Mutating a two-helix minibinder against CheB

The target is CheB, a chemotaxis response regulator from Oxalobacteraceae, possibly just one domain of it.

Target sequence: MEQLQKIATPSTFTCPECQGTLWELREPQPQRFRCHTGHSFMARILGELQHEKAEDAIWAAVRALQEKEQLFASLAAKATAWLHPGAASEYTQKARQAREQAELLKRVLLA

Starting binder: SFIEEFKELAKEIKELIQDLEEELEEAENDGGGDSDKAVKILREILKALQEFYRLLEERLRRIQAAQ

All structures and binding outcomes here come from a model, and none has been measured.

1. The first mutant puts tryptophan in place of the binder's Leu42, and predicted binding is greatly reduced. Leu42 rests against the target's Lys68, whereas the mutant cannot be placed reliably on the target. The large indole ring probably does not fit this space, and the starting design remains the parent.

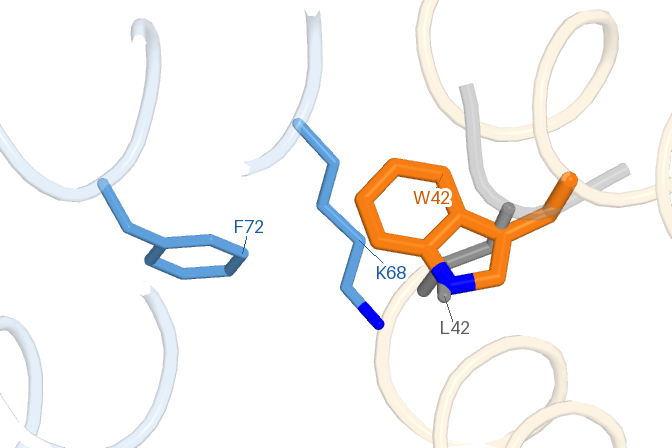
Tryptophan in place of Leu42, near target Lys68 and Phe72, with the old side chain gray, the new one orange and target residues blue. Dashes in these pictures mark polar contacts in a single prediction; the discussion ignores those that don't recur across predictions.

2. Glycine in place of Ala48, histidine in place of Phe52 and isoleucine in place of Leu56 are together predicted to be very harmful. In the parent, Ala48 meets target Ala60 and Ala61, Phe52 covers target Leu49, Ala54 and Ile58, and Leu56 touches target Leu49. No convincing complex emerges. Glycine may loosen the helix, and histidine may be too polar for this greasy patch.

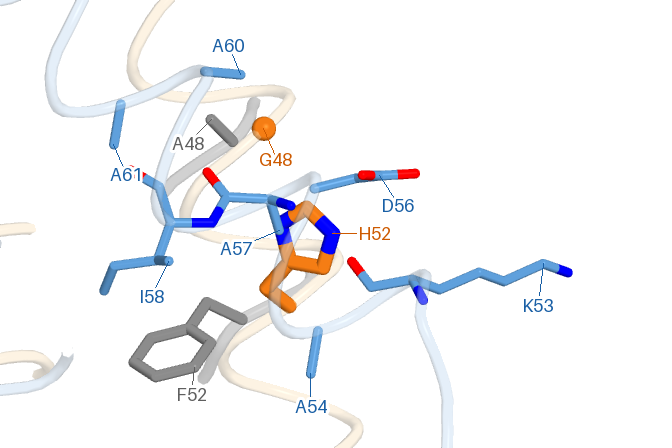
His52 and Gly48 laid onto the parent's pose, by target Ala54, Ile58, Ala60 and Ala61.

3. With methionine in place of Leu16, asparagine in place of Asp19 and isoleucine in place of Leu55, predicted binding is improved. Met16 still lies against target Gln101, Ile55 still meets target Lys53 and Ala54, and position 19 has no consistent partner in either form. These contacts do not explain the gain or single out a mutation. All three are carried forward in the new parent.

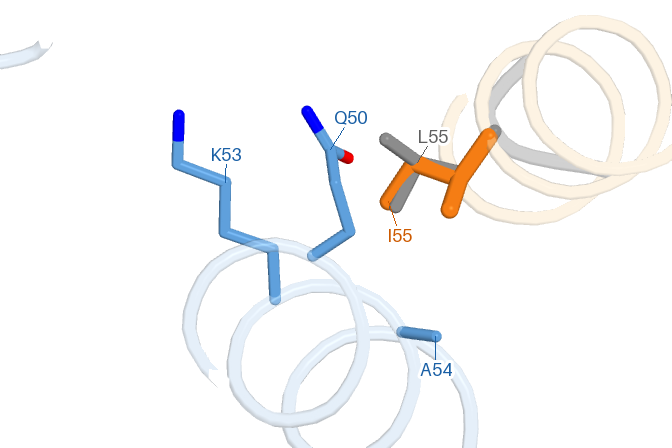
Isoleucine in place of Leu55, overlaid beside target Gln50, Lys53 and Ala54.

4. Next come arginine in place of Leu9, leucine in place of Ile45 and methionine in place of Ile55. Predicted binding is weaker, and the parent stays. Arg9 only grazes target Val108, which leucine sat against. Leu45 keeps target Ala64 and Leu65 but trades Lys68 for Ala61, while Met55 keeps the same partners. A poorer fit at 9 or 45 could be responsible.

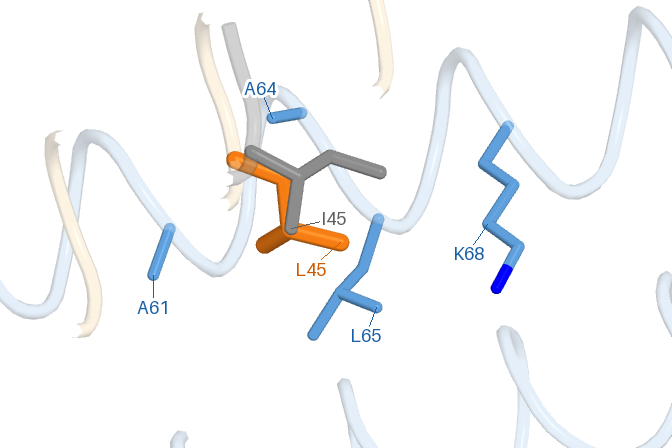
Leucine in place of Ile45, among target Ala61, Ala64, Leu65 and Lys68.

5. A mutant with leucine in place of Glu12, asparagine in place of Ile13 and lysine in place of Glu51 is far inferior by the score. Leu12 makes fuller contact with target Leu104 and Lys51 stays on target Ala57, but Asn13 loses a light touch on target Leu105, and the binder shifts. A polar residue at 13 may disturb the binder's own core.

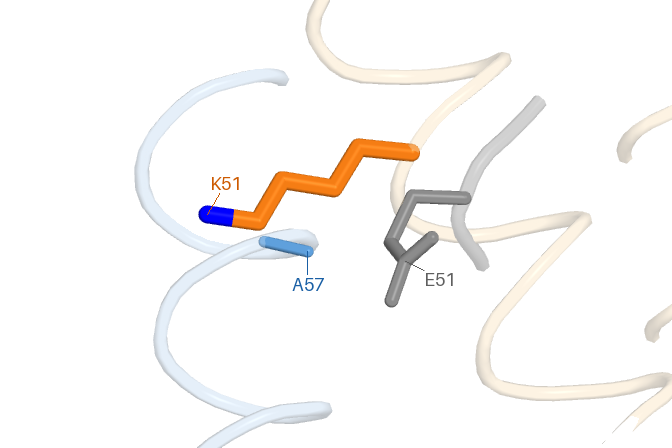
Lysine in place of Glu51, next to target Ala57.

6. Leucine in place of Glu23 makes predicted binding much weaker. The glutamate forms a salt bridge with target Lys68 and lies against target Lys94, and without it the model finds no dependable arrangement. Because this mutation comes alone, it suggests that a negative charge between the two lysines helps locate the binder.

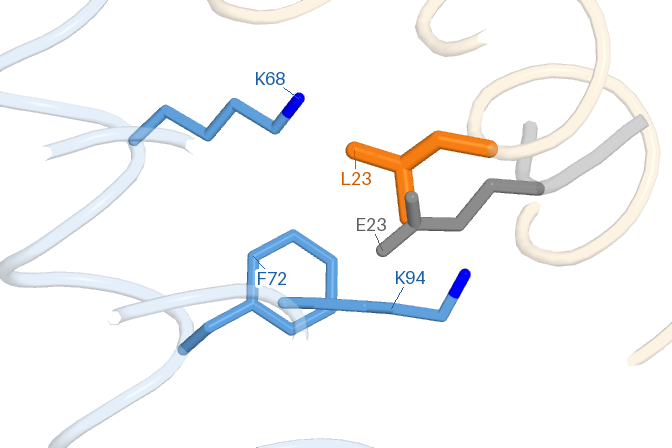
Leucine in place of Glu23, with target Lys68, Phe72 and Lys94.

7. This mutant has alanine in place of Glu26, threonine in place of Ala48 and isoleucine in place of Leu49. Predicted binding is sharply reduced. Ala26 gives up a faint contact with target Lys94, Thr48 exchanges target Ala61 for Ala64, and Ile49 keeps target Ala61 but loses Leu105. The binder's first helix gains contacts, while its Ile41, Leu42 and Ile45 each lose one. Two adjacent beta-branched residues may unseat the second helix.

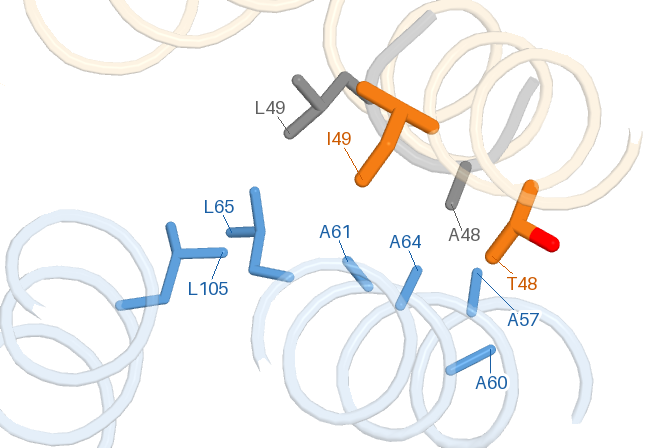
Thr48 and Ile49 in place of alanine and leucine, facing target Ala60, Ala61, Ala64 and Leu105.

8. Asparagine in place of Leu20 is predicted to be helpful. Leucine only brushes target Lys68, whereas the new amide hydrogen-bonds to both Lys68 and Gln101. The binder's Asn19 now also bonds to target Gln101, and its Glu12 and Met16 settle against target Leu104. A short polar side chain seems to suit these polar neighbours and help seat the first helix. This mutant becomes the parent.

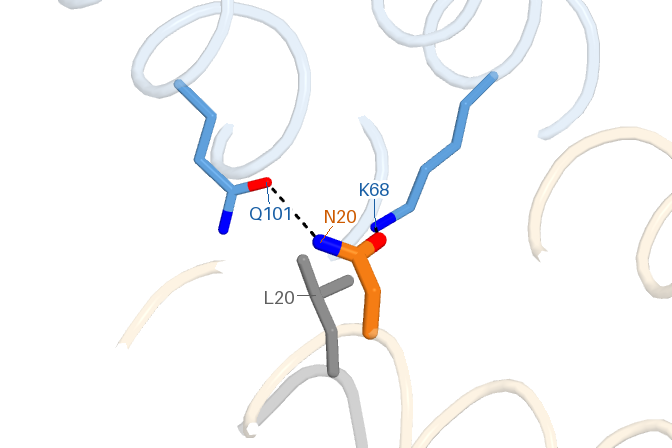
Asparagine in place of Leu20, with target Lys68 and Gln101.

9. With glutamate in place of Leu9, glutamine in place of Ile55 and glutamate in place of Arg59, predicted binding is far weaker. Glu9 leaves target Val108, although Gln55 stays on target Lys53 and Ala54. Glu59 loses arginine's salt bridge to target Glu48 and merely skims target Gln50. Lost hydrophobic contact and repulsion from target Glu48 could both contribute.

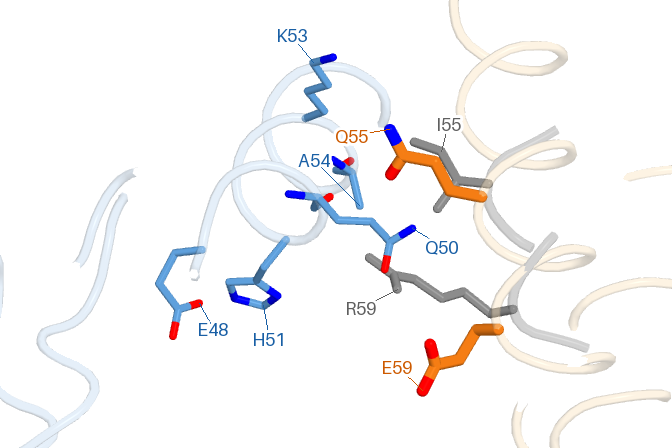
Gln55 and Glu59 in place of isoleucine and arginine, near target Glu48, Gln50, Lys53 and Ala54.

10. Glutamate in place of Asn20, phenylalanine in place of Glu44 and methionine in place of Leu56 give a mutant that is inferior by the score. Some changes look attractive: Glu20 forms a salt bridge with target Lys68, Phe44 removes a like charge near target Glu67 and covers Ala60 and Ala64, and Met56 reaches target Leu49 more fully. However, both asparagine bonds to target Gln101 disappear, as do the contacts with target Leu104. That network may be worth more than the additions.

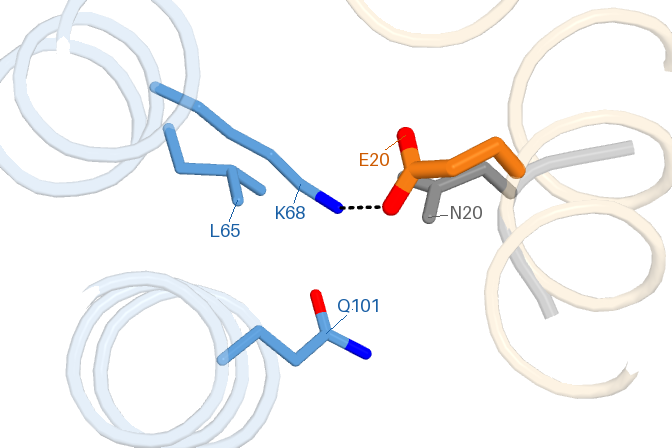
Glutamate in place of Asn20, by target Leu65, Lys68 and Gln101.

11. Isoleucine in place of Ala48 is predicted to be harmful. It touches target Ala60 and Ala61, just as alanine does. The binder's Phe52 gains target Ala57, but its Ile41, Leu49 and Glu51 lose target Leu71, Ala61 and Ala57, respectively. Where helices approach this closely, extra bulk probably wedges them apart.

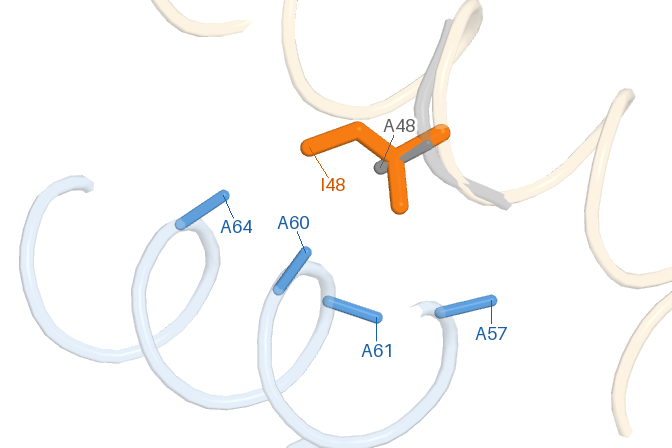
Isoleucine in place of Ala48, overlaid by target Ala57, Ala60, Ala61 and Ala64.

12. Isoleucine in place of Leu56 leaves predicted binding essentially unchanged. Either side chain only grazes target Leu49, and new contacts elsewhere, including the binder's Ile55 with target His51, bring no clear benefit. The parent is kept. This tolerance suggests that mutant 2 suffers mainly from its other mutations.

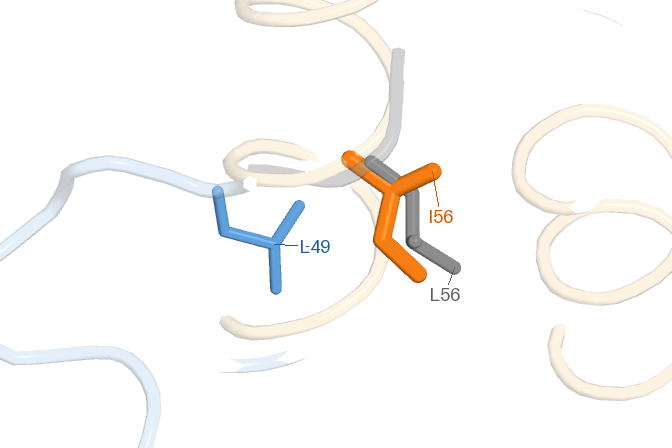
Isoleucine in place of Leu56, beside target Leu49.

13. Tyrosine in place of Phe2, phenylalanine in place of Lys37 and histidine in place of Arg59 are jointly predicted to be harmless, with no clear gain, so the parent stays. Tyr2 moves from target Arg44 to hydrogen-bond with Glu48, and Phe37 has less contact with target Leu71 than lysine does. His59 gives up the salt bridge to target Glu48 and leans on target Leu49. That bridge appears replaceable, perhaps because tyrosine supplies another partner.

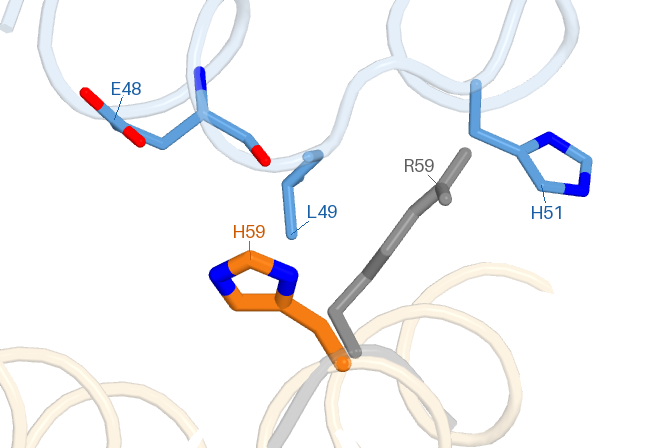
Histidine in place of Arg59, near target Glu48, Leu49 and His51.

14. With aspartate in place of Glu5, arginine in place of Leu9 and valine in place of Ile41, predicted binding is reduced. Position 5 has no lasting target contact either way, and this time Arg9 does lie against target Val108. The shorter Val41 keeps target Glu67 and Lys68 but falls short of Leu71. That may be the cost, although Arg9 also occurs in mutant 4.

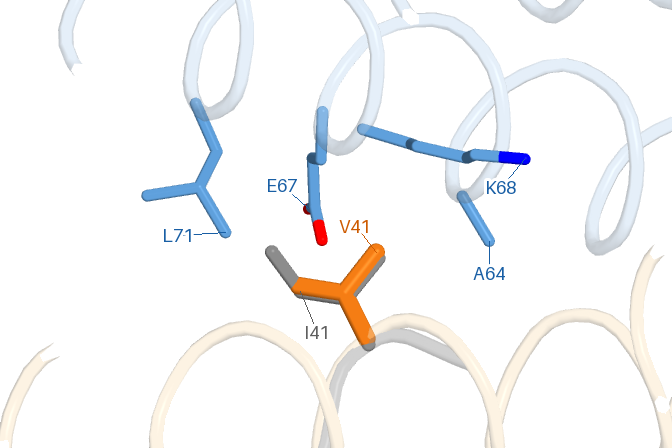
Valine in place of Ile41, overlaid by target Ala64, Glu67, Lys68 and Leu71.

15. Tyrosine in place of Met16, leucine in place of Asn20 and threonine in place of Arg59 are predicted to be strongly harmful. The parent's Met16 spans target Gln101, Leu104 and Leu105, Asn20 bonds to target Lys68 and Gln101, and Arg59 pairs with target Glu48. The mutant has no trustworthy placement. Earlier designs dock with Leu20 or without Arg59, which casts suspicion on the rigid tyrosine or on the combination.

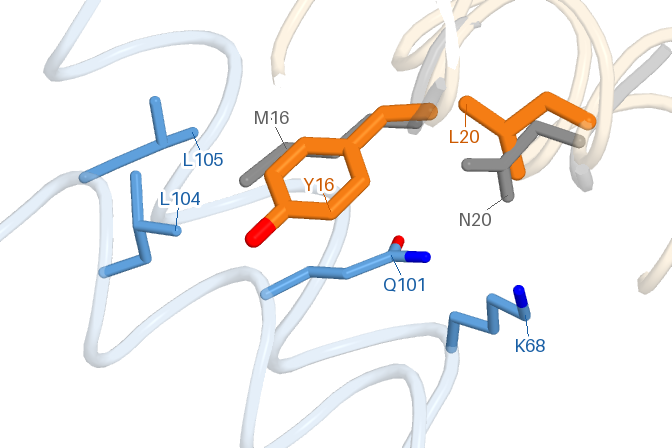
Tyr16 and Leu20 laid onto the parent's pose, by target Lys68, Gln101, Leu104 and Leu105.

16. A mutant with aspartate in place of Ala38, leucine in place of Ile41 and phenylalanine in place of Leu56 is markedly inferior by the score. Leu41 keeps its partners and adds target Ala64, and Phe56 sits on target Leu49. Asp38, however, only skims target Leu71 and Phe72, where alanine lay against Phe72. The binder's Asp34 and Lys37 also lose target Leu75 and Leu71. This hydrophobic patch probably disfavors a carboxylate pointing into it.

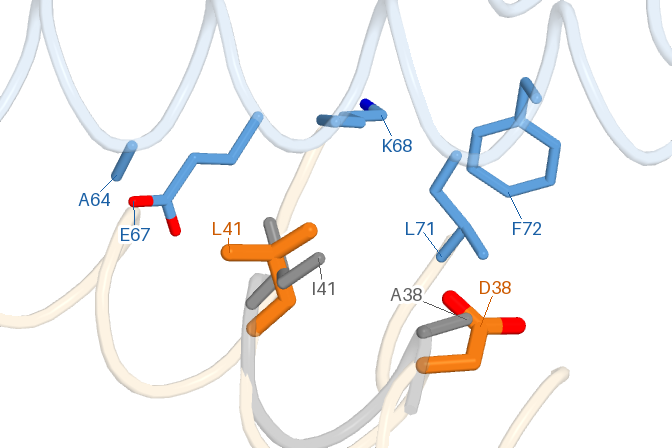
Leu41 and Asp38 in place of isoleucine and alanine, near target Glu67, Lys68, Leu71 and Phe72.

17. Aspartate in place of Ile45 leaves predicted binding far weaker. Isoleucine fills the space by target Ala64, Leu65 and Lys68, while aspartate retains only Ala64. Despite a few new contacts elsewhere, the binder's Asn19 and Asn20 lose their bonds to target Gln101 and Lys68, respectively. Burying a short, charged side chain here likely disrupts the middle of the interface.

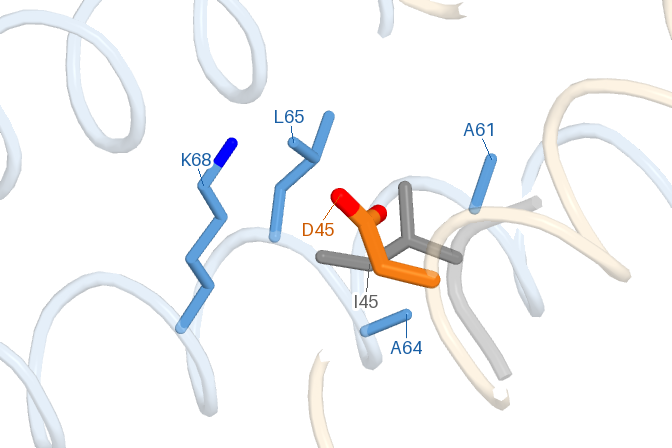
Aspartate in place of Ile45, among target Ala61, Ala64, Leu65 and Lys68.

18. With histidine in place of Met16, lysine in place of Ile55 and tyrosine in place of Leu56, predicted binding is severely reduced. The complex is too uncertain to read new contacts from. Histidine may fit target Leu104 and Leu105 less well than flexible methionine, and Lys55 would bring a positive charge toward target Lys53, where isoleucine sits.

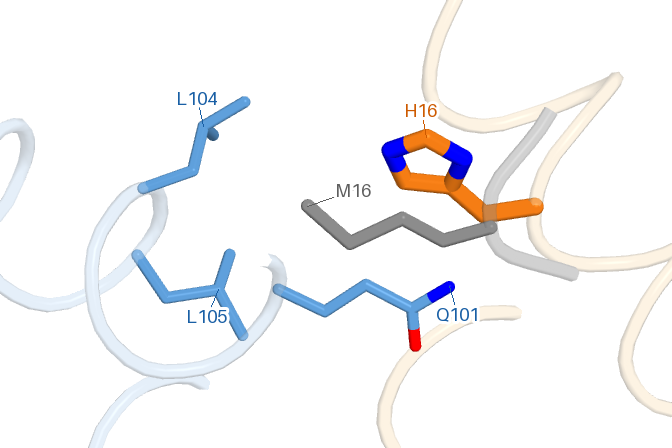
His16 laid onto the parent's pose, by target Gln101, Leu104 and Leu105.

19. Asparagine in place of Ile41, tyrosine in place of Leu49 and glutamine in place of Phe52 are predicted to be very harmful. In the parent, Ile41 meets target Glu67, Lys68 and Leu71, Leu49 meets target Ala61, and Phe52 meets target Leu49 and Ile58. No reliable complex forms, plausibly because two hydrophobic anchors turn polar while tyrosine crowds the space between them.

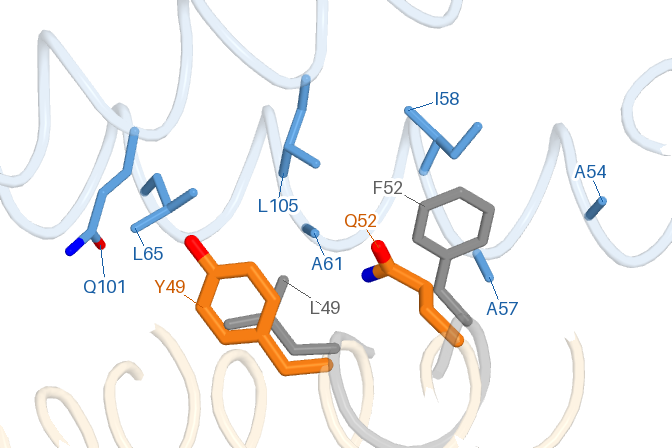
Gln52 and Tyr49 laid onto the parent's pose, by target Ile58, Ala61, Leu65 and Leu105.

The best design overall is mutant 8, which carries Met16, Asn19, Asn20 and Ile55. Its predicted binding is stronger than that of the starting design, and its interface is modelled with confidence.

Final binder: SFIEEFKELAKEIKEMIQNNEEELEEAENDGGGDSDKAVKILREILKALQEFYRILEERLRRIQAAQ

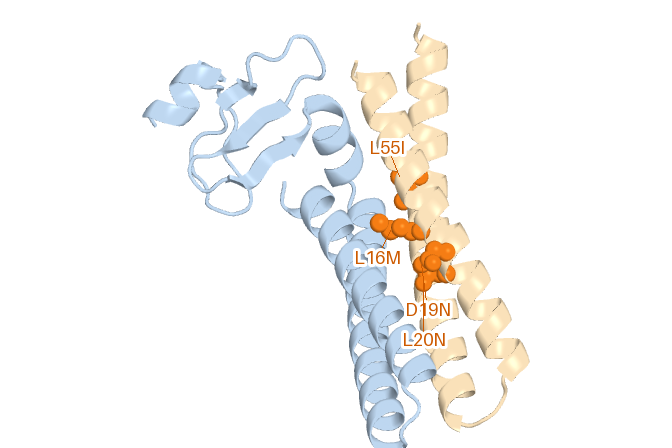
The final complex, with the target pale blue, the binder pale orange and side chains that differ from the start as orange spheres.

The predictions favor a closely fitted, hydrophobic second helix on the binder. Single mutations support Ile45 over a charged residue, Leu42 over a bulky ring, and a small alanine at 48 opposite target Ala60 and Ala61. Combined mutations suggest, less firmly, keeping Ala38, Ile41, Leu49 and Phe52, and avoiding charged or polar replacements there.

On the binder's first helix, the predictions favor polar partners for target Lys68, Lys94 and Gln101: an acidic residue at 23 and asparagine at 20, with Asn19 joining the hydrogen bonds. Alongside them, flexible Met16 and nonpolar Leu9 appear to suit target Leu104, Leu105 and Val108, while both mutants with a ring at 16 fare badly. Binder positions 2, 37, 56 and 59 tolerate some change, though an acid at 59 or a lysine at 55 risks repulsion from the target. Extra bulk or a new salt bridge is unlikely to help if it disturbs the central fit.